# Designing a minibinder against a Planctomycetales Hpt domain

The target is an Hpt domain-containing protein from a Planctomycetales bacterium.

Target sequence: MKPTEDVLDREAALSAALHDPSLLSQLVGLFAGYYPGLLDDIRDAVSAQDSVQVRETVHRLKGAIGTFHSREAFQTARKLEAMAKDGELADAMLTYRQLAEQVLTLAAVLDHLVLELQSETANG

Starting binder sequence: QPFRPSRRARRYLRLLERYGENTNGGHFSFFEIMLLLIEEVIERRRRSGDGSDADEEVFRALLRARQ

Co-folded model of the target and the binder:
Amino acid sequence: MKPTEDVLDREAALSAALHDPSLLSQLVGLFAGYYPGLLDDIRDAVSAQDSVQVRETVHRLKGAIGTFHSREAFQTARKLEAMAKDGELADAMLTYRQLAEQVLTLAAVLDHLVLELQSETANG
Amino acid sequence: QPFRPSRRARRYLRLLERYGENTNGGHFSFFEIMLLLIEEVIERRRRSGDGSDADEEVFRALLRARQ
Repeated sequence: MKPTEDVLDREAALSAALHDPSLLSQLVGLFAGYYPGLLDDIRDAVSAQDSVQVRETVHRLKGAIGTFHSREAFQTARKLEAMAKDGELADAMLTYRQLAEQVLTLAAVLDHLVLELQSETANG
Repeated sequence: QPFRPSRRARRYLRLLERYGENTNGGHFSFFEIMLLLIEEVIERRRRSGDGSDADEEVFRALLRARQ
């Protein structure tokens, strides 16, 4: 099983949210509303072999992923971005599917972290 | 306890969804919305006396990472 730190560095994500569970919850909610459209746009751009659109749209998703310090998803986004920059999209759909799976996993882990922190606040 | 962005952040998220991201400044990017939320928390802490230098370092580090 993958270590949780490869999906999400919990302490780094908390630090980026100023150790404020309410802020983290808001950032996670914004991410959840943001990434599905980006994944759709990336898929469509890969299908069309539109290297410029793939590069630009993956770059935006990579930035959002980087906010949460997700090493695994960030590295896959970098890979897809590099493929698009080089115009080498032959295996891009496979890499896109890996990225989409990793982003969905990241979103679930972030939701769990937010719930965990809310439980700690209620108990304190 | 339901999760919700601030009213300002919800307004900006709706604009991003409706008009898309625009690098020429017509719409806010996700990164800019995130920075606005972080700034709102920092300002709230300053007003309540809970501000810290660590908060400022996180915010400035995010601004430096902006490309």

All structures and binding outcomes here come from computational prediction, not measurement.

## Variant 1

Problem: How does the starting binder fare with loop swaps Phe3Tyr and Ser6Thr, plus Phe30Leu in helix 2?

Solution: The calculation has no real preference, so the start remains the baseline, the best design so far. Binder Phe30 lies against target Leu30, Phe31, Tyr34 and Ala64, while neither loop residue makes steady contact. The variant has no reliable pose to compare.

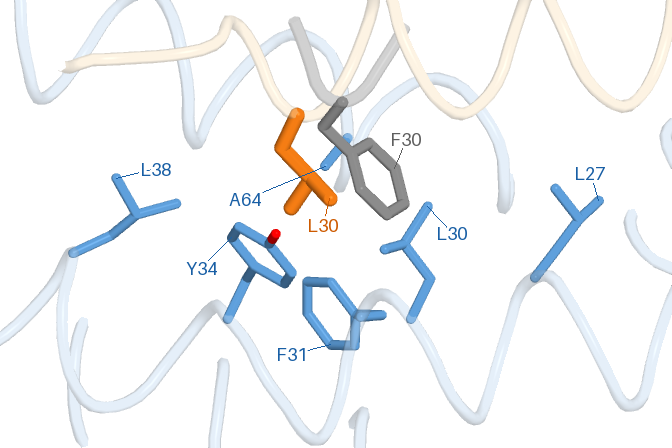
Phe30Leu near target Leu30, Phe31, Tyr34 and Ala64, with the old side chain gray, the new one orange and target residues blue. Each close-up shows one of several predicted models, with close polar atoms joined by dashes; the text follows the consensus of the predictions, so the two can differ.

## Variant 2

Problem: What follows from Arg7Ala and Leu16Phe in helix 1, with Asn22Ala in a loop?

Solution: This trio is favored by the calculation and becomes the baseline. Binder Leu16 has no steady contact, but the larger Phe16 reaches target Leu30 and Tyr34, plausibly covering more hydrophobic surface. Positions 7 and 22 stay off the interface, though their contribution cannot be excluded. Elsewhere, binder Leu62 meets target Thr67, and binder Arg45 loses its salt bridge to target Asp20.

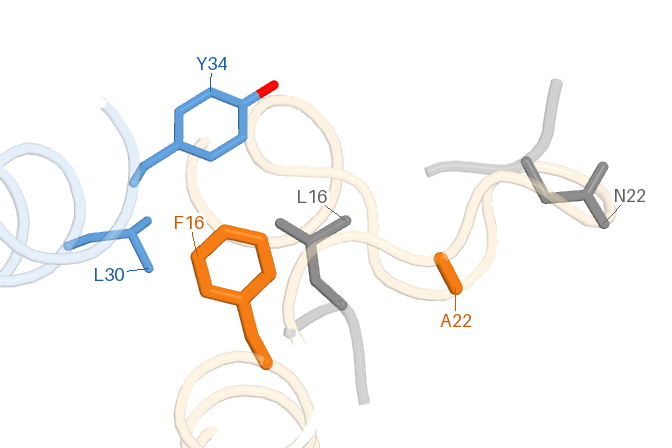
Leu16Phe and Asn22Ala, with target Leu30 and Tyr34.

## Variant 3

Problem: What happens with Phe3Val in a loop, plus Leu37Phe and Ile38Leu in helix 2?

Solution: The calculation strongly disfavors them. In the baseline, binder Phe3 rests on target Leu23, Leu37 on target Leu27, and Ile38 on target Leu18 and Leu23. Reshaping all three may spoil the fit to these leucines, but no dependable pose shows how.

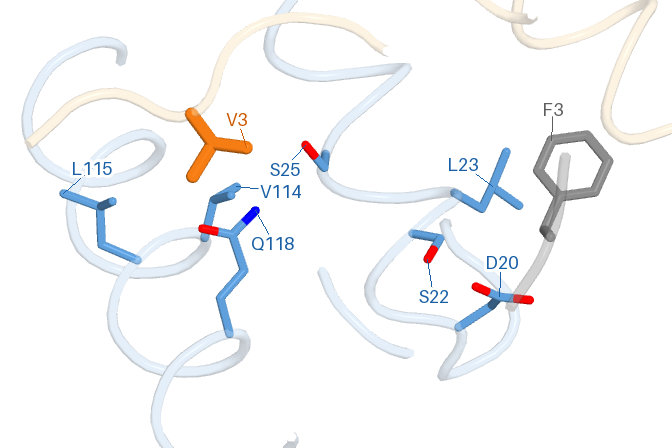
Phe3Val overlaid on the earlier pose, near target Asp20, Ser22 and Leu23.

## Variant 4

Problem: How do Ile38Tyr and Val41Tyr in helix 2 fare alongside Val58Thr in helix 3?

Solution: The variant is disfavored. Binder Tyr38 gives up target Leu18 and hydrogen-bonds to the target's Ala16 backbone, Tyr41 adds a hydrogen bond to target Asp20, and Thr58 loses target Ala16. Binder Arg45 also lets go of target Leu18, so the new bonds may not repay the disruption around that leucine.

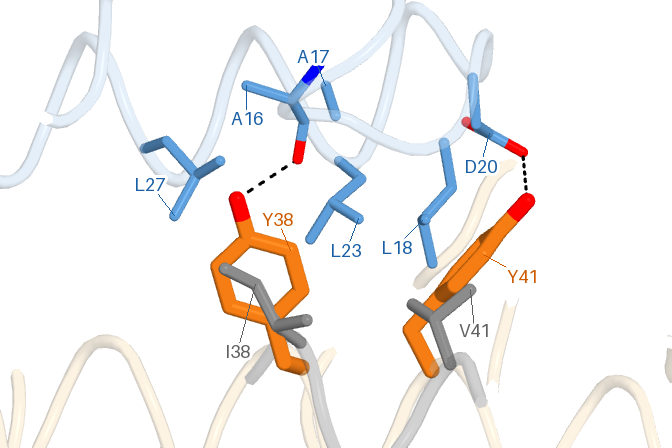
Ile38Tyr and Val41Tyr among target Ala16, Leu18, Asp20 and Leu23.

## Variant 5

Problem: What is the effect of Ile33Met in helix 2 with Arg66Tyr in helix 3?

Solution: The pair is disfavored by the calculation. Binder Ile33 sits against target Leu30, whereas Arg66 only grazes target His59. Flexible methionine may fit less snugly than branched isoleucine, but the variant's placement is too uncertain to tell.

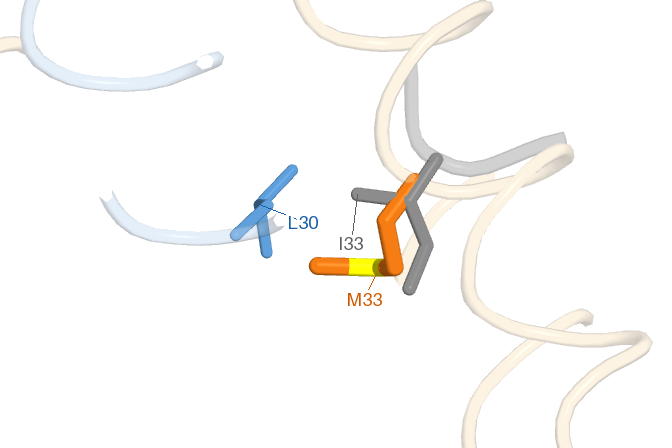
Ile33Met beside target Leu30.

## Variant 6

Problem: What comes of Phe16Trp in helix 1, Thr23Trp in a loop and Phe31Glu in helix 2?

Solution: The calculation disfavors this set. Binder Phe16 covers target Leu30 and Tyr34, binder Phe31 meets target Gly63, and Thr23 has no steady partner. Extra bulk at 16 or charge at 31 could be costly; no trustworthy pose distinguishes them.

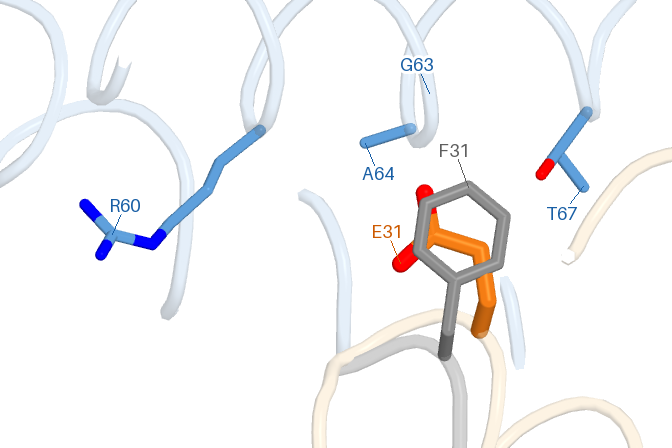
Phe31Glu near target Arg60, Gly63, Ala64 and Thr67.

## Variant 7

Problem: What does Leu62Gln, in helix 3, do alone?

Solution: It is favored, and Gln62 enters the baseline. Binder Leu62 presses against target Thr67, while glutamine only brushes target Ala16 and Thr67. Contacts do not explain the gain; perhaps this edge position suits a polar, water-compatible side chain.

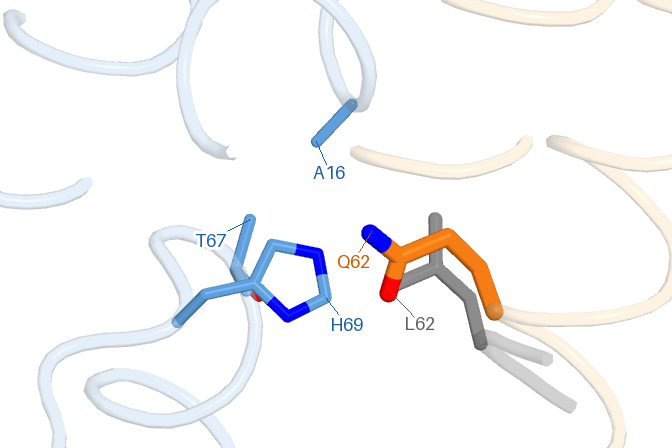
Leu62Gln near target Ala16, Thr67 and His69.

## Variant 8

Problem: How does Met34Lys in helix 2 combine with Gln62Asn in helix 3?

Solution: The calculation favors the pair, and both carry forward. Binder Lys34 keeps methionine's packing on target Leu27 and Thr67 and adds a hydrogen bond to Thr67. A long nonpolar stem with a polar tip plausibly suits this spot, although neither swap is isolated. Binder Asn62 has no steady contact, and Leu37 loosens from target Leu27.

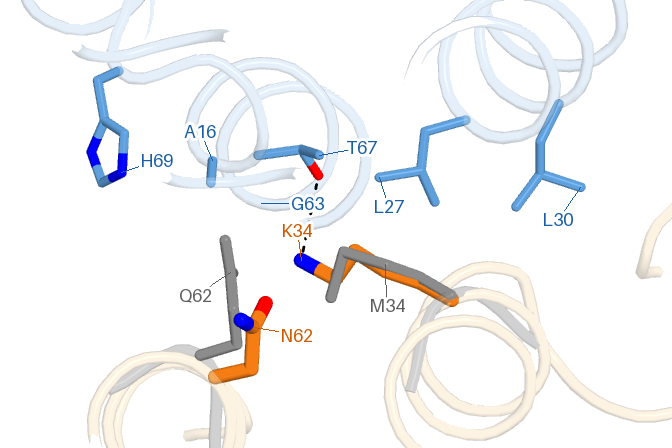
Met34Lys and Gln62Asn, with target Ala16, Leu27 and Thr67.

## Variant 9

Problem: What results from the loop swap Glu21Gly?

Solution: Glycine is disfavored here. Binder Glu21 packs against and hydrogen-bonds to target Tyr34, and forms a salt bridge with target Arg60. Gly21 merely skims target Gly33. Losing these polar links, perhaps with added loop flexibility, likely explains the decline.

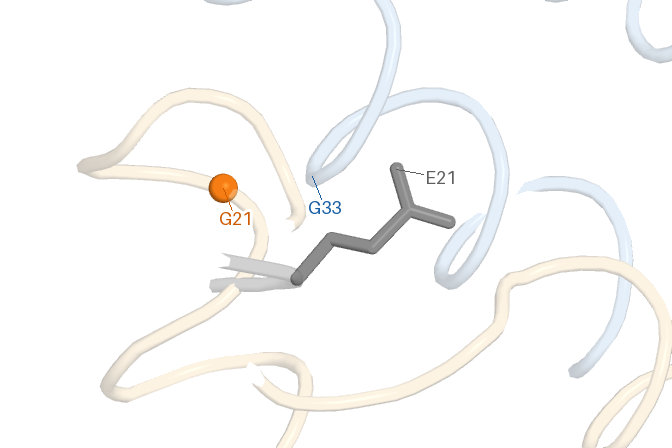
Glu21Gly near target Gly33, with the old binder overlaid on the new pose.

## Variant 10

Problem: How does the binder respond to Val41Leu in helix 2 and Val58Arg in helix 3?

Solution: Together they are heavily disfavored. Binder Leu41 retains target Leu18 and Leu23 and adds Asp20. Arg58 trades valine's contact with target Ala16 for a hydrogen bond to target Ser15, and binder Arg45 stops packing on target Leu18. This pair alone cannot assign the blame.

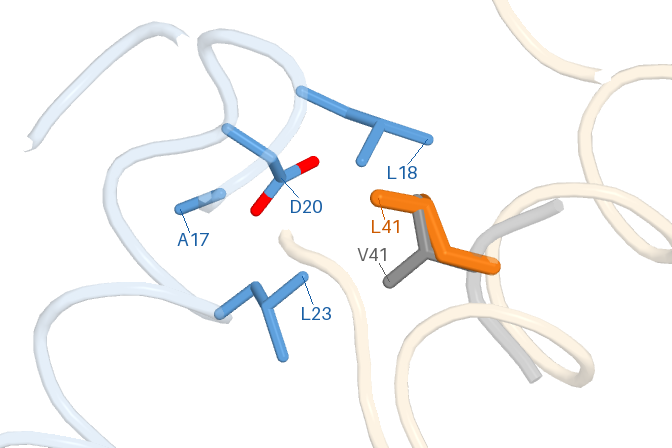
Val41Leu beside target Leu18, Asp20 and Leu23.

## Variant 11

Problem: What does Val58Arg do by itself?

Solution: The calculation again disfavors arginine by a wide margin. It hydrogen-bonds to both side chain and backbone of target Ser15, but abandons target Ala16, while binder Asp55 loses its packing on target Leu18. Compact, nonpolar valine apparently suits this niche better than a long, charged residue.

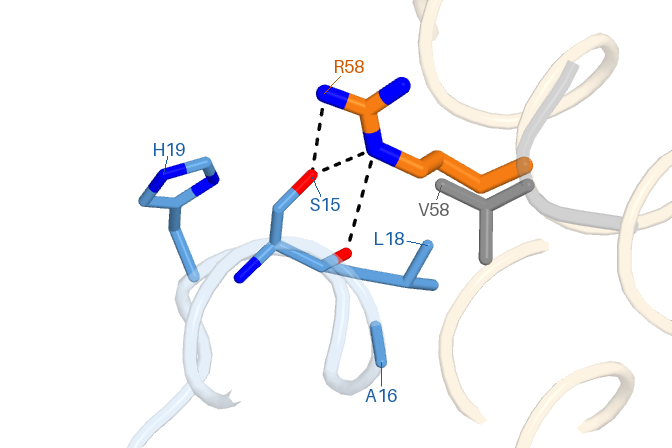
Val58Arg near target Ser15, Ala16, Leu18 and His19.

## Variant 12

Problem: What if Leu37Met and Ile38Leu in helix 2 accompany Val58Arg?

Solution: This combination is strongly disfavored, with no credible pose. Baseline Leu37 and Ile38 only lightly touch the target's leucines, while Val58 nestles against target Ala16 and Leu18. Arg58 could account for the drop by itself, so little is learned about its companions.

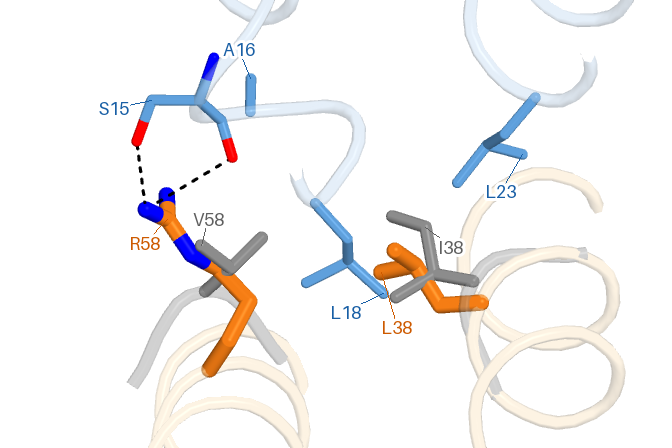
Val58Arg and Ile38Leu, with target Ser15, Ala16, Leu18 and Leu23.

## Variant 13

Problem: What does Val41Leu do by itself?

Solution: The calculation is essentially indifferent, and Val41 stays. Leucine preserves the contacts with target Leu18 and Leu23 and reaches target Asp20 without evident benefit. This points to Arg58 as the main cost in variant 10.

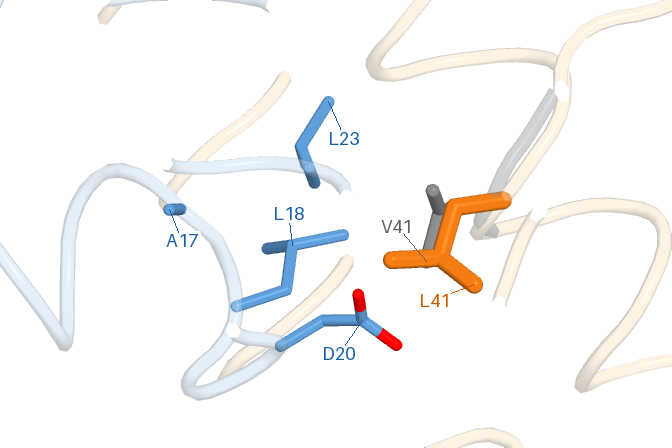
Val41Leu near target Ala17, Leu18, Asp20 and Leu23.

## Variant 14

Problem: What follows from Gly20Glu in a loop and Leu37Met in helix 2?

Solution: The pair is sharply disfavored. Binder Leu37 grazes target Leu23, Gln26 and Leu27, whereas Met37 settles on target Gln26 and Leu30. The pose shifts, detaching binder Phe3 from target Ser22 and Leu23, and Pro5 from target Gln26. Position 20 makes no steady contact either way, but replacing glycine could strain the loop.

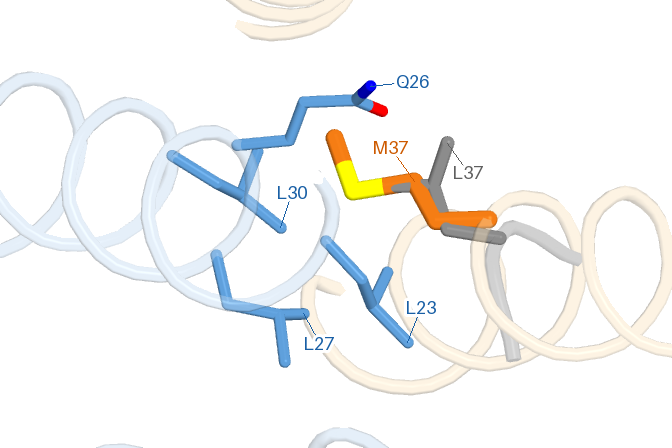
Leu37Met among target Leu23, Gln26, Leu27 and Leu30.

## Variant 15

Problem: How does Leu13Ile in helix 1 fare with Ile38Leu and Arg45Lys in helix 2?

Solution: All three join the baseline, as the calculation favors the set. Binder Leu38 packs against target Leu18, which isoleucine only brushed. Lys45 preserves arginine's packing and backbone hydrogen bond there, and position 13 still grazes target Gln26 and Leu30. Binder Asp55 gains a hydrogen bond to target His19. A closer fit around this target loop may explain the improvement, though no single swap can claim it.

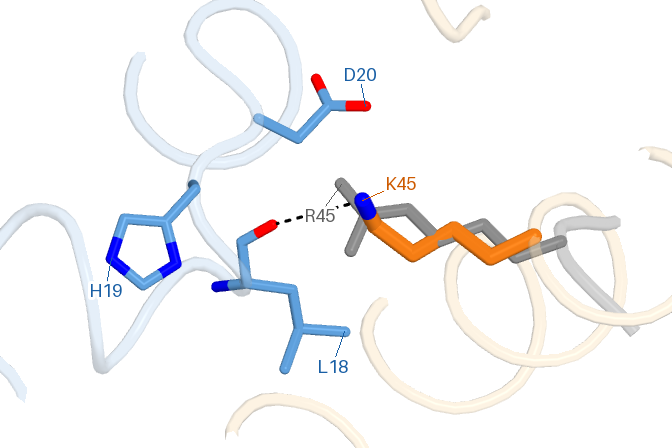
Arg45Lys beside target Leu18, His19 and Asp20.

## Variant 16

Problem: What happens with Phe16Leu in helix 1, plus Leu37Gln and Leu38His in helix 2?

Solution: The calculation strongly disfavors the variant and finds no convincing pose. The original side chains cover target Leu30 and Tyr34, Leu23, and Leu18, respectively. Shrinking one and making two polar probably weakens the hydrophobic fit.

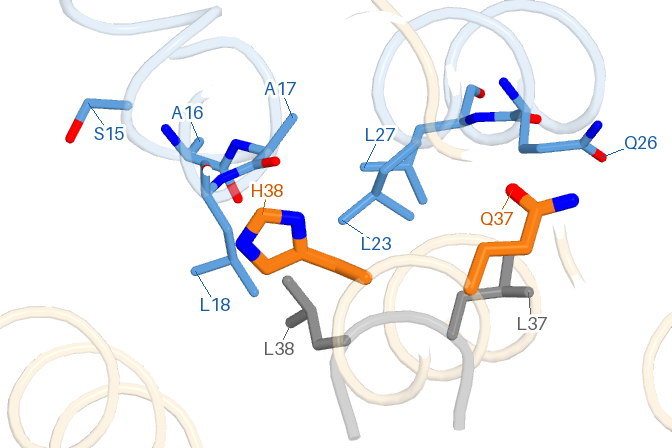
Leu38His and Leu37Gln overlaid on the earlier pose, near target Leu18, Leu23 and Leu27.

## Variant 17

Problem: What comes of Phe3Asn in a loop, with Phe30Arg and Leu38Tyr in helix 2?

Solution: These swaps are heavily disfavored. They replace nonpolar contacts with target Ser22 and Leu23, the patch around target Phe31, and target Leu18, respectively. Burying arginine's charge in that patch would plausibly be costly, but the binder's position is unresolved.

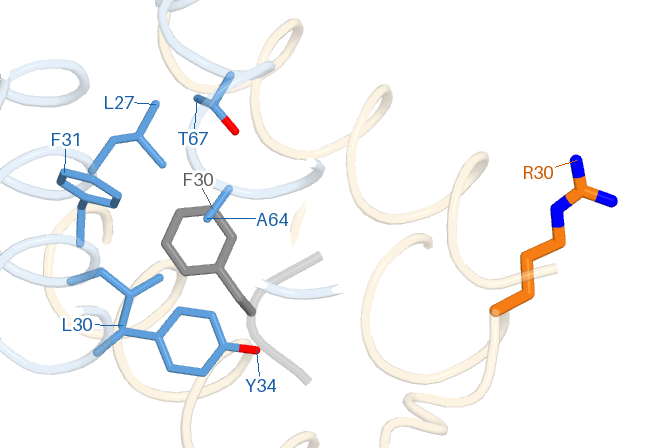
Phe30Arg overlaid on the earlier pose, near target Leu30, Phe31, Tyr34 and Ala64.

## Variant 18

Problem: What is the effect of Asp55Gly in helix 3?

Solution: This single swap is strongly disfavored by the calculation. Binder Asp55 lies against target Leu18 and hydrogen-bonds to target His19; glycine keeps only a faint touch on Leu18. Binder Lys45 also loses its hold on Leu18, suggesting that Asp55 helps organize this region. Glycine may additionally destabilize the helix.

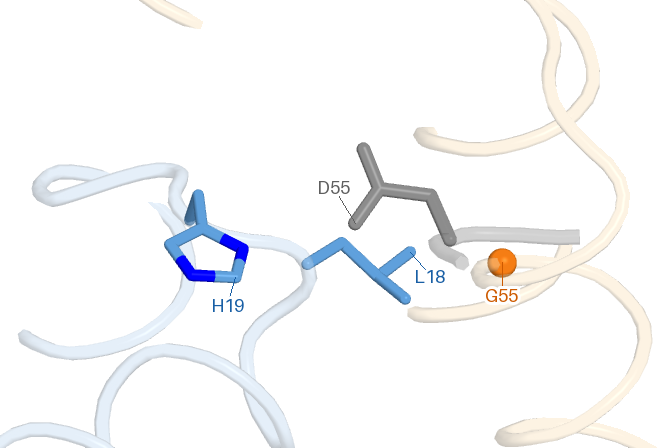
Asp55Gly beside target Leu18 and His19.

## Variant 19

Problem: How does Phe16Val in helix 1 fare with Phe30Tyr and Leu37Val in helix 2?

Solution: The baseline is favored by a wide margin. Both binder phenylalanines meet target Leu30 and Tyr34, and Leu37 meets target Leu23. Valines may fall short, and tyrosine's hydroxyl may lack a partner, but no reliable pose confirms either idea.

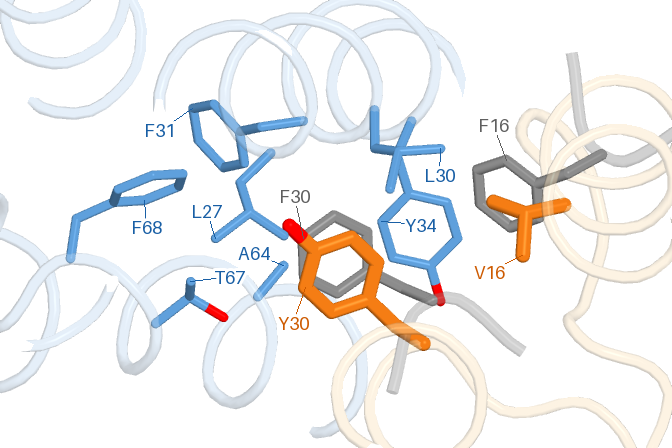
Phe30Tyr and Phe16Val, with target Leu30, Phe31, Tyr34 and Ala64.

## What the target wants

The best design is variant 15, strongly favored over the start and with a confidently predicted interface. It carries Arg7Ala, Leu13Ile, Leu16Phe, Asn22Ala, Met34Lys, Ile38Leu, Arg45Lys and Leu62Asn.

Final binder sequence: QPFRPSARARRYIRLFERYGEATNGGHFSFFEIKLLLLEEVIERKRRSGDGSDADEEVFRANLRARQ

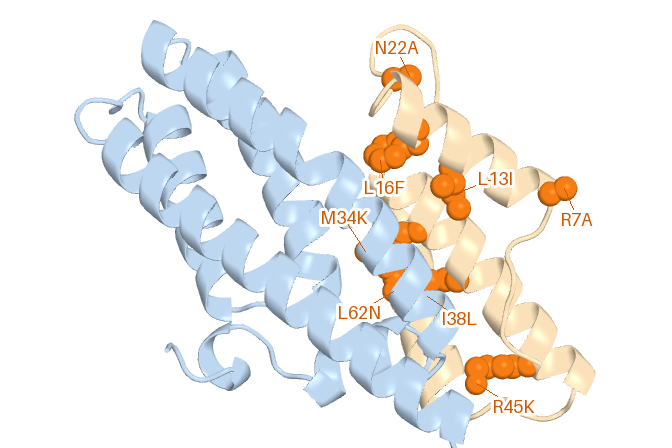
The final complex, with the target pale blue, the binder pale orange and side chains changed from the start as orange spheres.

The predictions favor nonpolar cover for two target regions. Binder Phe16, Phe30 and Ile33 gather on target Leu30, with Phe30 extending to target Phe31, Tyr34 and Ala64. Binder Leu37, Leu38, Val41, Ile42 and Val58 supply aliphatic side chains around target Leu18 and Leu23, while Phe3 and Pro5 flank the neighboring helix.

The favored design secures these regions with polar links: binder Glu21 to target Tyr34 and Arg60, Lys34 to target Thr67, Lys45 to the target's Leu18 backbone, and Asp55 to target His19. Position 62 does better polar, and 41 accepts valine or leucine.

The clearest things to avoid are glycine at binder positions 21 or 55 and arginine at 58. Replacing Phe16 or Leu37, or putting polar rings at 38, is also disfavored, though only in combinations. Extra hydrogen bonds bring no predicted gain when they come with disturbed packing around target Leu18.